Q: What is the target, and where is its site?

A: It is a rhodanese domain-containing protein from Campylobacterota, possibly just one domain of it. The site spans helices and loops with aromatic, aliphatic and charged side chains.

Q: The target sequence is: MKKTILALLLLGTSLFADLKQAWATPEFMEKNPNINIIDIRTPGEWRETGIVKDSVPIMFFNEQGRYDIPQFIAALDKVVKKGEVFALICRTGSRTGEVSRFLAKDLGYNVIDLKGGIMNMMHMGYKPVKYLK

The starting minibinder, our first baseline, is: PSEEELRRLLAEAQSRARRIRKFVARISRVDVDEVTVIAELIRRGGRDYFRFVVYDQGRVIPLVVRV

Backbone model:
């Protein structure tokens, strides 16, 4: 029985690199102050709206819709540790819906997809911090 | 690992490879037939890893999966 429980826990952790979803809200940020949030939008978008305070801007799709997966993963791995739960945000949730599934289901990351994106945050009165790069 | 565990791991690698192929084809805006994914199960130091190599429009995208 103890061996069965241990084997299930080992299988569970390797099989449950999980995709979770939560609404992008000021309340989420307040309840999760130490979570890494990766903003996968473009630099132009970061400059236009600002970013969520303490989020880490790492572009996935450029303005032409092109991508560089190895470069994105290398940048991501510098920010998040193995097994660490982190969140993704984009403008409206469309990009993070696809990217979060890829990262979680296929690459084994523990990802929270922030639905509604930074637009939902701003509709709720959140004021992003200025992006100065 | 048992023969059943190996079969399960290989089936999972193939399932992930199919999803990766479709994802890459979609974001590259090409037909899925233009994307190839080679999946390997690698055992090293008693640990299992999936390795995917994606071929997309002349690009080679290596991915190593945390298992």
């Amino acid at each position: 029985m103890k061996k069965t429980i241990l084997a299930l826990l080992l299988l569970g952790t390797s099989l449950f690199a999980d995709l979770k979803q939560a609404w992008a809200t000021p309340e989420f940020m307040e309840k999760n102050p130490n979570i890494n949030i990766i903003d996968i939008r473009t630099p132009g978008e970061w400059r236009e709206t600002g970013i969520v305070k303490d989020s880490v801007p790492i572009m996935f799709f450029n303005e032409q819709g092109r991508y560089d997966i190895p470069q994105f993963i290398a940048a991501l791995d510098k920010v998040v540790k193995k097994g660490e739960v982190f969140a993704l945000i984009c403008r409206t949730g469309s990009r993070t819906g696809e990217v979060s599934r890829f990262l979680a289901k296929d690459l084994g990351y523990n990802v929270i997809d922030l639905k509604g994106g930074i637009m939902n945050m701003m509709h709720m009165g959140y004021k992003p911090v200025k992006y100065l790069k | 690992p048992s023969e059943e565990e190996l079969r399960r791991l290989l089936a999972e690698a193939q399932s992930r490879a199919r999803r990766i192929r479709k994802f890459v084809a979609r974001i590259s805006r090409v037909d899925v037939d233009e994307v190839t994914v080679i999946a390997e199960l690698i055992r090293r130091g008693g640990r299992d890893y999936f390795r995917f190599v994606v071929y997309d429009q002349g690009r080679v995208i290596p991915l190593v999966v945390r298992v």

What are the comparisons based on?

A: All structures and outcomes are computed, and none is confirmed by experiment.

Q: In the binder's helix, Arg16 touches target Asp106, Phe23 lies against target Phe60, Glu98 and Phe102, and Arg26 pairs with that glutamate. Does changing arginine 16 to lysine, phenylalanine 23 to histidine and arginine 26 to alanine improve the fit?

A: No, predicted binding is far worse, with no reliable pose. Losing aromatic packing and a salt bridge may both matter, but the effects cannot be separated.

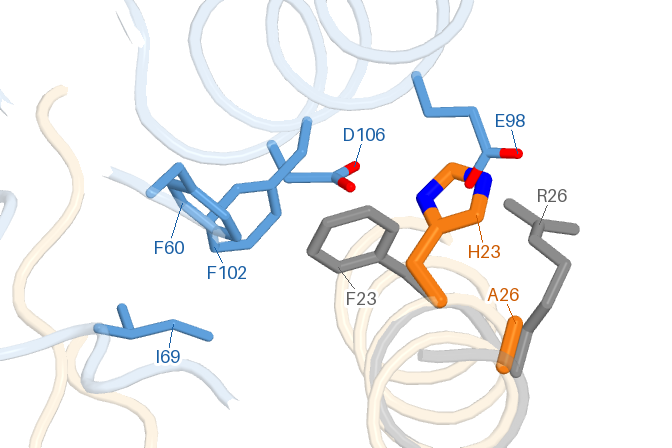
Phenylalanine 23 to histidine and arginine 26 to alanine on the earlier pose, with old side chains gray, new ones orange, and target Phe60, Glu98 and Phe102 blue. The close-ups each come from a single predicted structure, whose polar contacts are dashed; the text counts only contacts that most of the models share.

Q: Binder Ile20 rests against target Asp106. True or false: changing isoleucine 20 to lysine leaves binding about equal?

A: False; predicted binding is much weaker, and the placement is uncertain. Lysine could pair with aspartate, but this spot probably needs nonpolar packing.

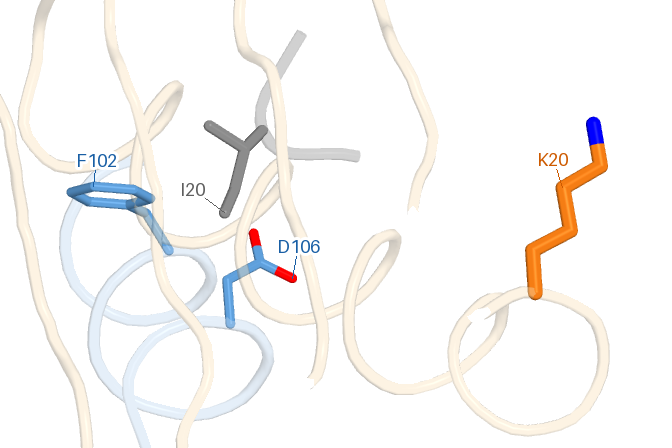
Isoleucine 20 to lysine on the earlier pose, beside target Phe102 and Asp106.

Q: Binder Ser28 hydrogen-bonds to target Tyr67. What happens on changing serine 28 to asparagine?

A: Predicted binding falls sharply, leaving no dependable pose. Asparagine may be too long to make the same bond.

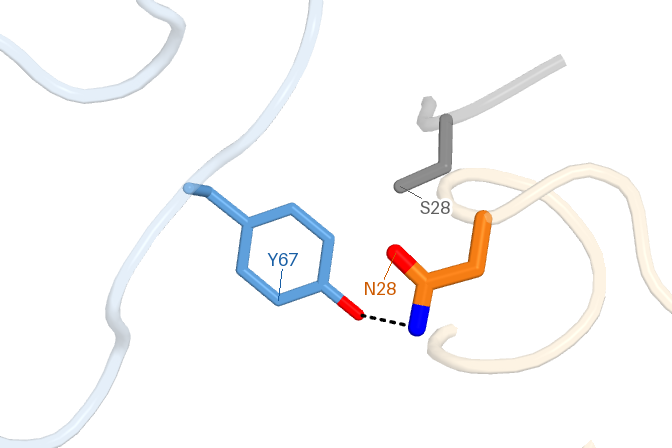
Serine 28 to asparagine, beside target Tyr67.

Q: Binder Arg19 bonds to the target's Lys105 backbone and forms a salt bridge with its Asp106. Does arginine 19 to tryptophan help?

A: No, modelled binding worsens greatly, with no clear docking. A neutral ring presumably cannot replace the charge pair.

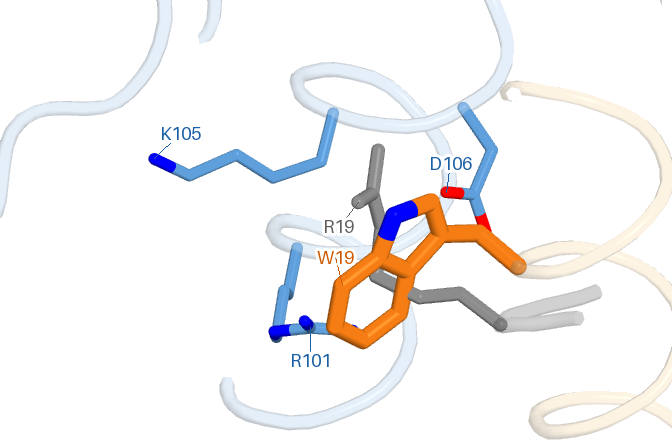
Arginine 19 to tryptophan, near target Lys105 and Asp106.

Q: Binder Val24 grazes target Tyr67 and Ile69. Is binding about equal with valine 24 to methionine plus arginine 19 to glutamate?

A: No, it is predicted to be far worse, and the pose is unresolved. Glutamate may repel target Asp106; methionine's part is unknown.

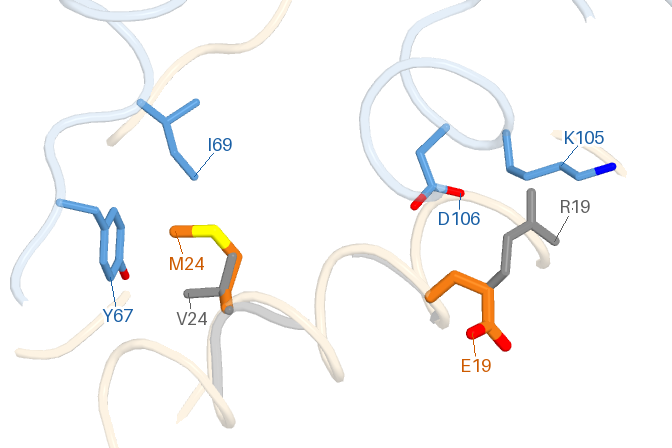
Valine 24 to methionine and arginine 19 to glutamate on the earlier pose, with target Tyr67, Ile69 and Asp106.

Q: Binder Arg16 both touches target Asp106 and bonds to its backbone. What follows from arginine 16 to serine?

A: Expected binding drops steeply. No trustworthy pose emerges, and serine is probably too short to reach that backbone.

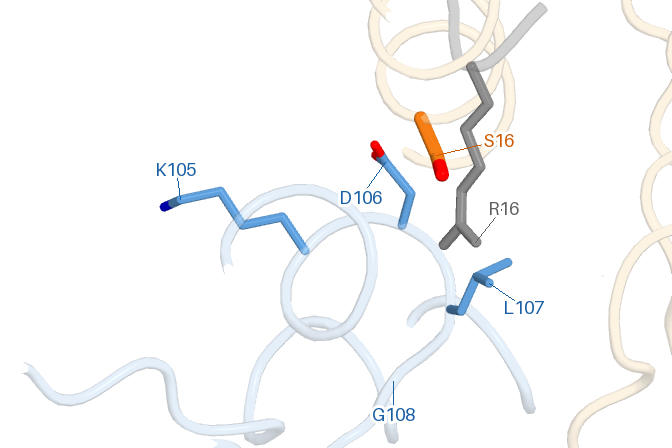
Arginine 16 to serine, near target Asp106 and Leu107.

Q: On the binder's third strand, Leu63 meets target Phe102 and Leu107, while Arg66 pairs with target Asp77 and touches its Lys82 and Tyr109. Does combining leucine 63 to valine, arginine 66 to lysine and arginine 19 to aspartate improve the fit?

A: No, predicted binding is far worse, without a settled pose. Losing Arg19's pairing with target Asp106 could suffice, though the strand changes may contribute.

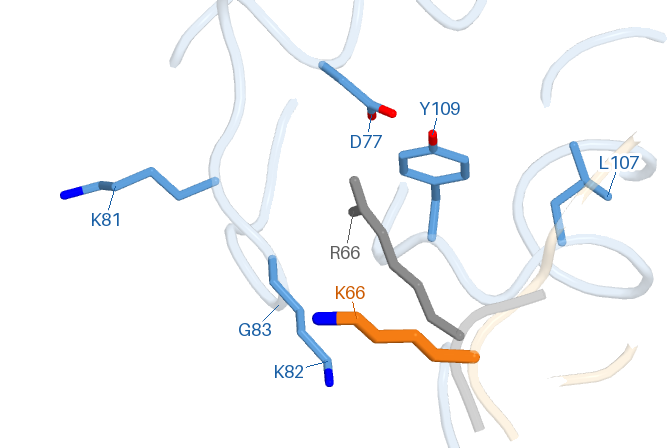
Arginine 66 to lysine on the earlier pose, near target Asp77, Lys82 and Tyr109.

Q: True or false: serine 28 to tryptophan, replacing that partner of target Tyr67, matches the baseline?

A: False; computed binding is much poorer and the docking uncertain. Both larger replacements fare badly, suggesting limited room.

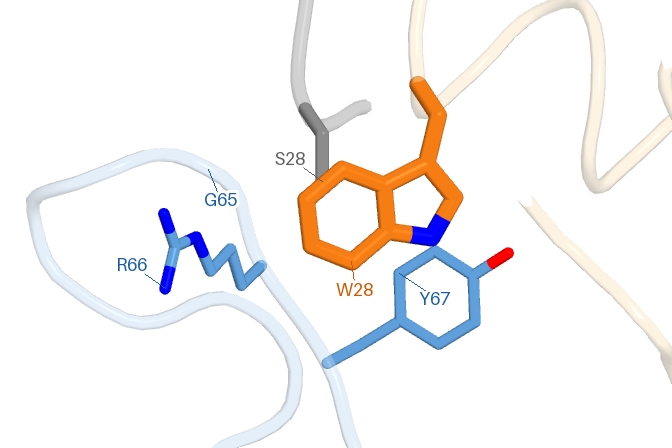
Serine 28 to tryptophan, beside target Gly65, Arg66 and Tyr67.

Q: Binder Phe52, on the second strand, brushes target Asp106, the partner of Arg16. What happens with phenylalanine 52 to valine plus arginine 16 to lysine?

A: Predicted binding plunges, with no reliable placement. Lysine may miss arginine's backbone bond, or valine may loosen the binder's core.

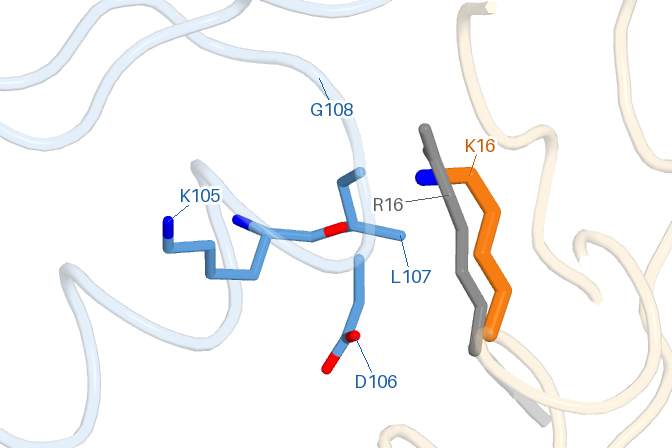
Arginine 16 to lysine on the earlier pose, near target Asp106 and Leu107.

Q: Binder Ile61, on the third strand, sits against target Ile69 and Pro70. Does isoleucine 61 to threonine improve complementarity?

A: No, modelled binding worsens. Threonine keeps only Pro70, perhaps being too small and polar. The pose shifts, binder Arg59 loses its bond to target Tyr67, and binder Arg66 nears the like-charged target Lys82.

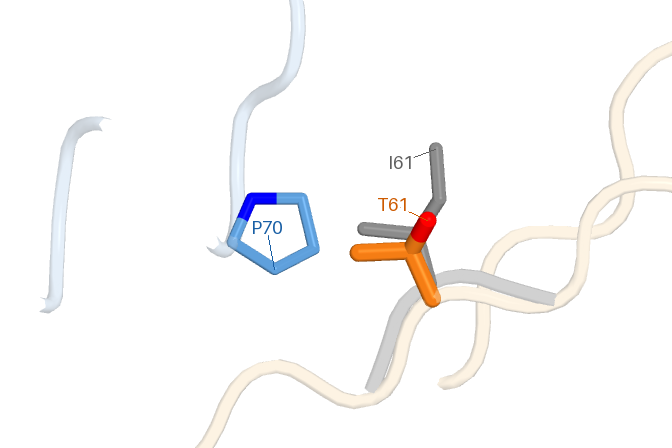
Isoleucine 61 to threonine beside target Pro70, with the old binder laid onto the new pose.

Q: Binder Leu6 has no steady target contact, while Arg66 meets target Asp77, Lys82 and Tyr109. Is binding about equal with leucine 6 to glutamate and arginine 66 to glutamine?

A: No, it is predicted to be better, and this variant becomes the baseline. Gln66 hydrogen-bonds to target Lys82 in a shifted pose, though binder Leu63 leaves target Leu107. Removing a positive charge beside lysine may help, but neither change is isolated.

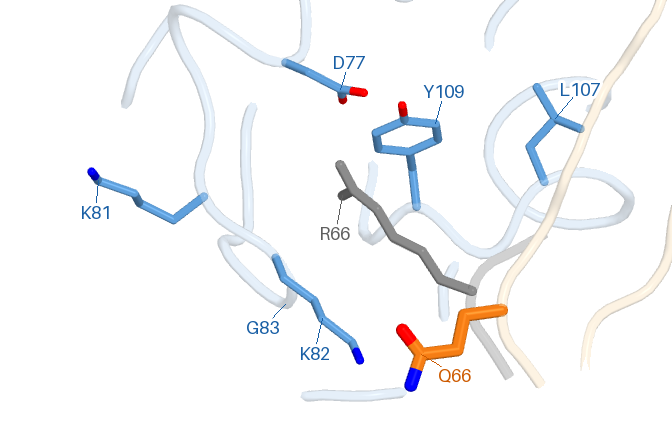
Arginine 66 to glutamine, near target Asp77, Lys82 and Tyr109.

Q: Binder Asp48, on the second strand, makes no lasting target contact. What does aspartate 48 to leucine do?

A: Predicted binding rises, and the change is kept. Leucine makes no lasting contact either, so the contacts do not explain the gain.

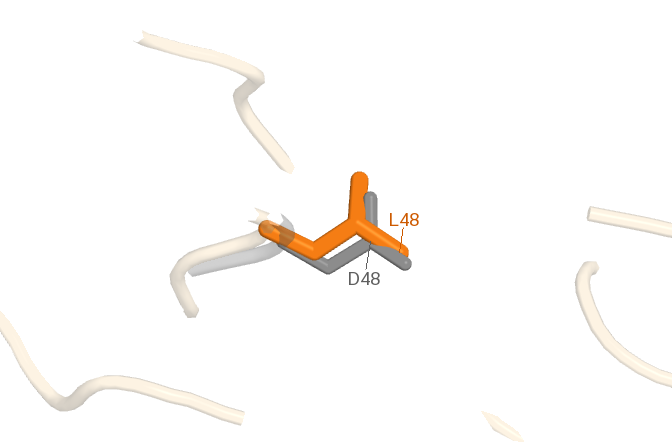
Aspartate 48 to leucine, with no target residue close enough to draw.

Q: Ser15, in the binder's helix, also lacks a steady target partner. Does serine 15 to arginine help?

A: No, expected binding is about the same, so the baseline stands. Arginine finds no partner either.

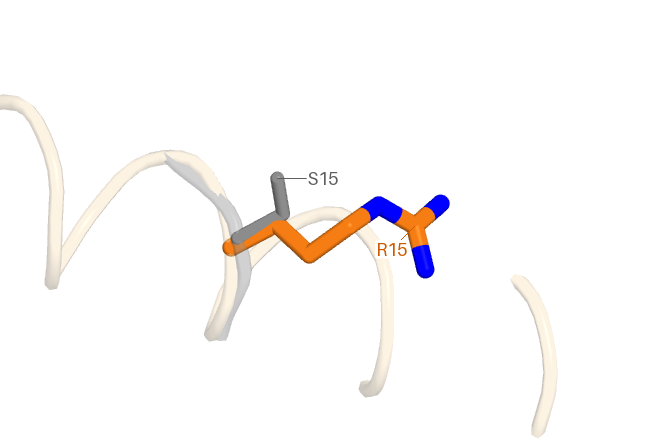
Serine 15 to arginine, with no target residue nearby.

Q: Binder Asp56, on the second strand, hydrogen-bonds to target Tyr67. True or false: aspartate 56 to valine makes little difference?

A: False; computed binding improves, and valine joins the baseline. It only skims Tyr67, and binder Arg59 loses its bond to that residue's backbone. Possibly, shielding aspartate's charge from water costs more than its bond repays.

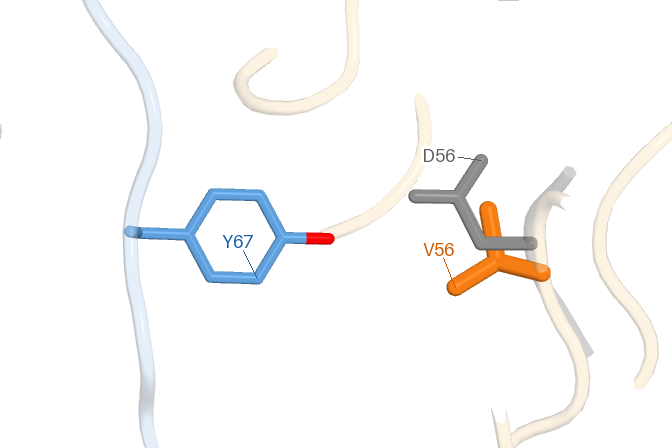
Aspartate 56 to valine, beside target Tyr67.

Q: Binder Arg19 and Ile20 both press on target Asp106. What happens with arginine 19 to tryptophan plus isoleucine 20 to asparagine?

A: Predicted binding falls a long way, and no pose is convincing. The tryptophan is already harmful alone, so asparagine's share is unclear.

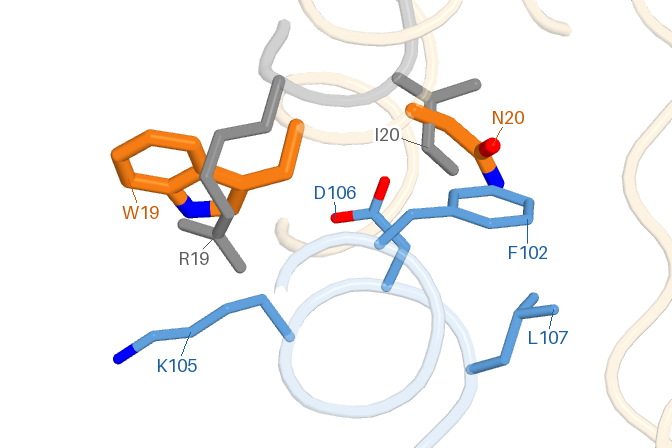
Arginine 19 to tryptophan and isoleucine 20 to asparagine, near target Phe102, Lys105 and Asp106.

Q: Binder Val24 grazes target Tyr67, Ile38 on the first strand has no steady contact, and Ile61 meets target Ile69 and Pro70. Do valine 24 to phenylalanine, isoleucine 38 to valine and isoleucine 61 to tyrosine improve the fit?

A: No, modelled binding is far worse. Phe24 reaches target Tyr67, Ile69 and Phe102, and Tyr61 meets target Tyr67 and Pro70. But the pose shifts and binder Arg59 loses its hold on Tyr67, perhaps crowded out by the rings.

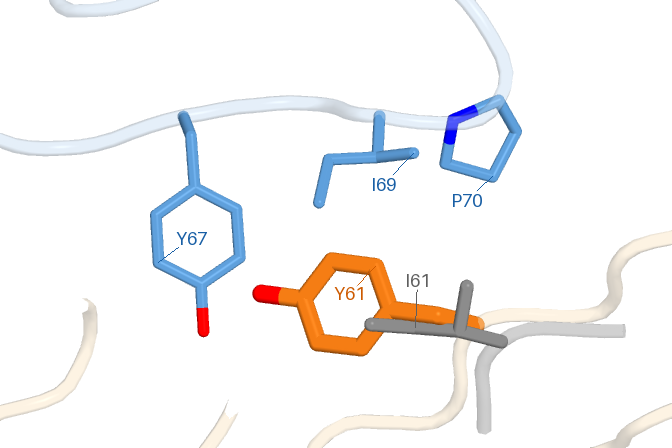
Isoleucine 61 to tyrosine, with target Tyr67, Ile69 and Pro70.

Q: Binder Arg19 still bonds to target Lys105 and Asp106. Is arginine 19 to leucine about equal to the baseline?

A: No, predicted binding is far weaker. Leucine touches both residues without bonding, while binder Arg16 loses its bond to the Asp106 backbone and binder Leu63 leaves target Phe102. Packing alone seems insufficient here.

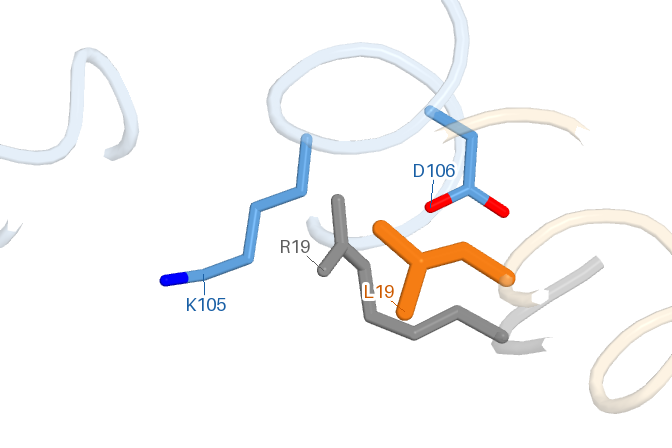
Arginine 19 to leucine, beside target Lys105 and Asp106.

Q: Early in the binder's helix, Glu6, Arg8 and Leu10 lack steady target contacts. What happens with glutamate 6 to leucine, arginine 8 to alanine and leucine 10 to arginine?

A: Expected binding goes up, and all are kept. Binder Ala8 meets target Leu8, binder Leu9 meets target Leu8 and Leu15, and binder Glu5 touches target Ala7. Small alanine may let this nonpolar stretch approach, though no change earns the credit alone.

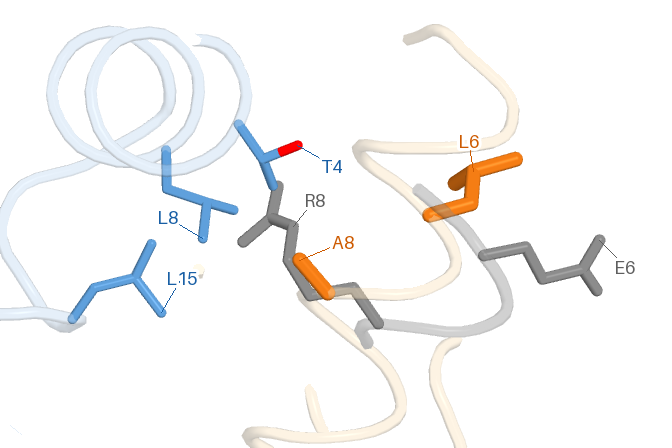
Arginine 8 to alanine and glutamate 6 to leucine, near target Thr4, Leu8 and Leu15.

Q: Which design ranks best overall?

A: The one carrying Ala8, Arg10, Leu48, Val56 and Gln66, with Leu6 restored. It is predicted to bind far better than the start, with a confidently modelled interface: PSEEELRALRAEAQSRARRIRKFVARISRVDVDEVTVIAELIRRGGRLYFRFVVYVQGRVIPLVVQV

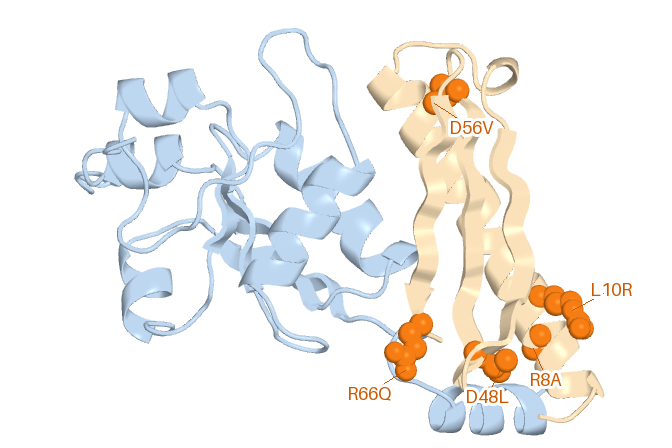
The final complex, with the target pale blue, the binder pale orange and side chains differing from the start as orange spheres.

Q: What does this target want from a binder?

A: The predictions favor arginines at binder positions 16 and 19 and a nonpolar Ile20, all gathered around target Asp106. They also favor a small hydrogen-bonding Ser28 at target Tyr67 and an aliphatic Ile61 against target Pro70. Binder Phe23 and Arg26 by target Glu98, and binder Arg59 at Tyr67, look worth keeping, though none is varied alone.

Nonpolar residues are favored over aspartate at binder positions 48 and 56. Less certainly, so are a neutral, polar Gln66 and a small Ala8 over arginine. The predictions argue against replacing Arg16 or Arg19, adding charge at 20, enlarging 28, or putting bulky rings at 24 and 61 together.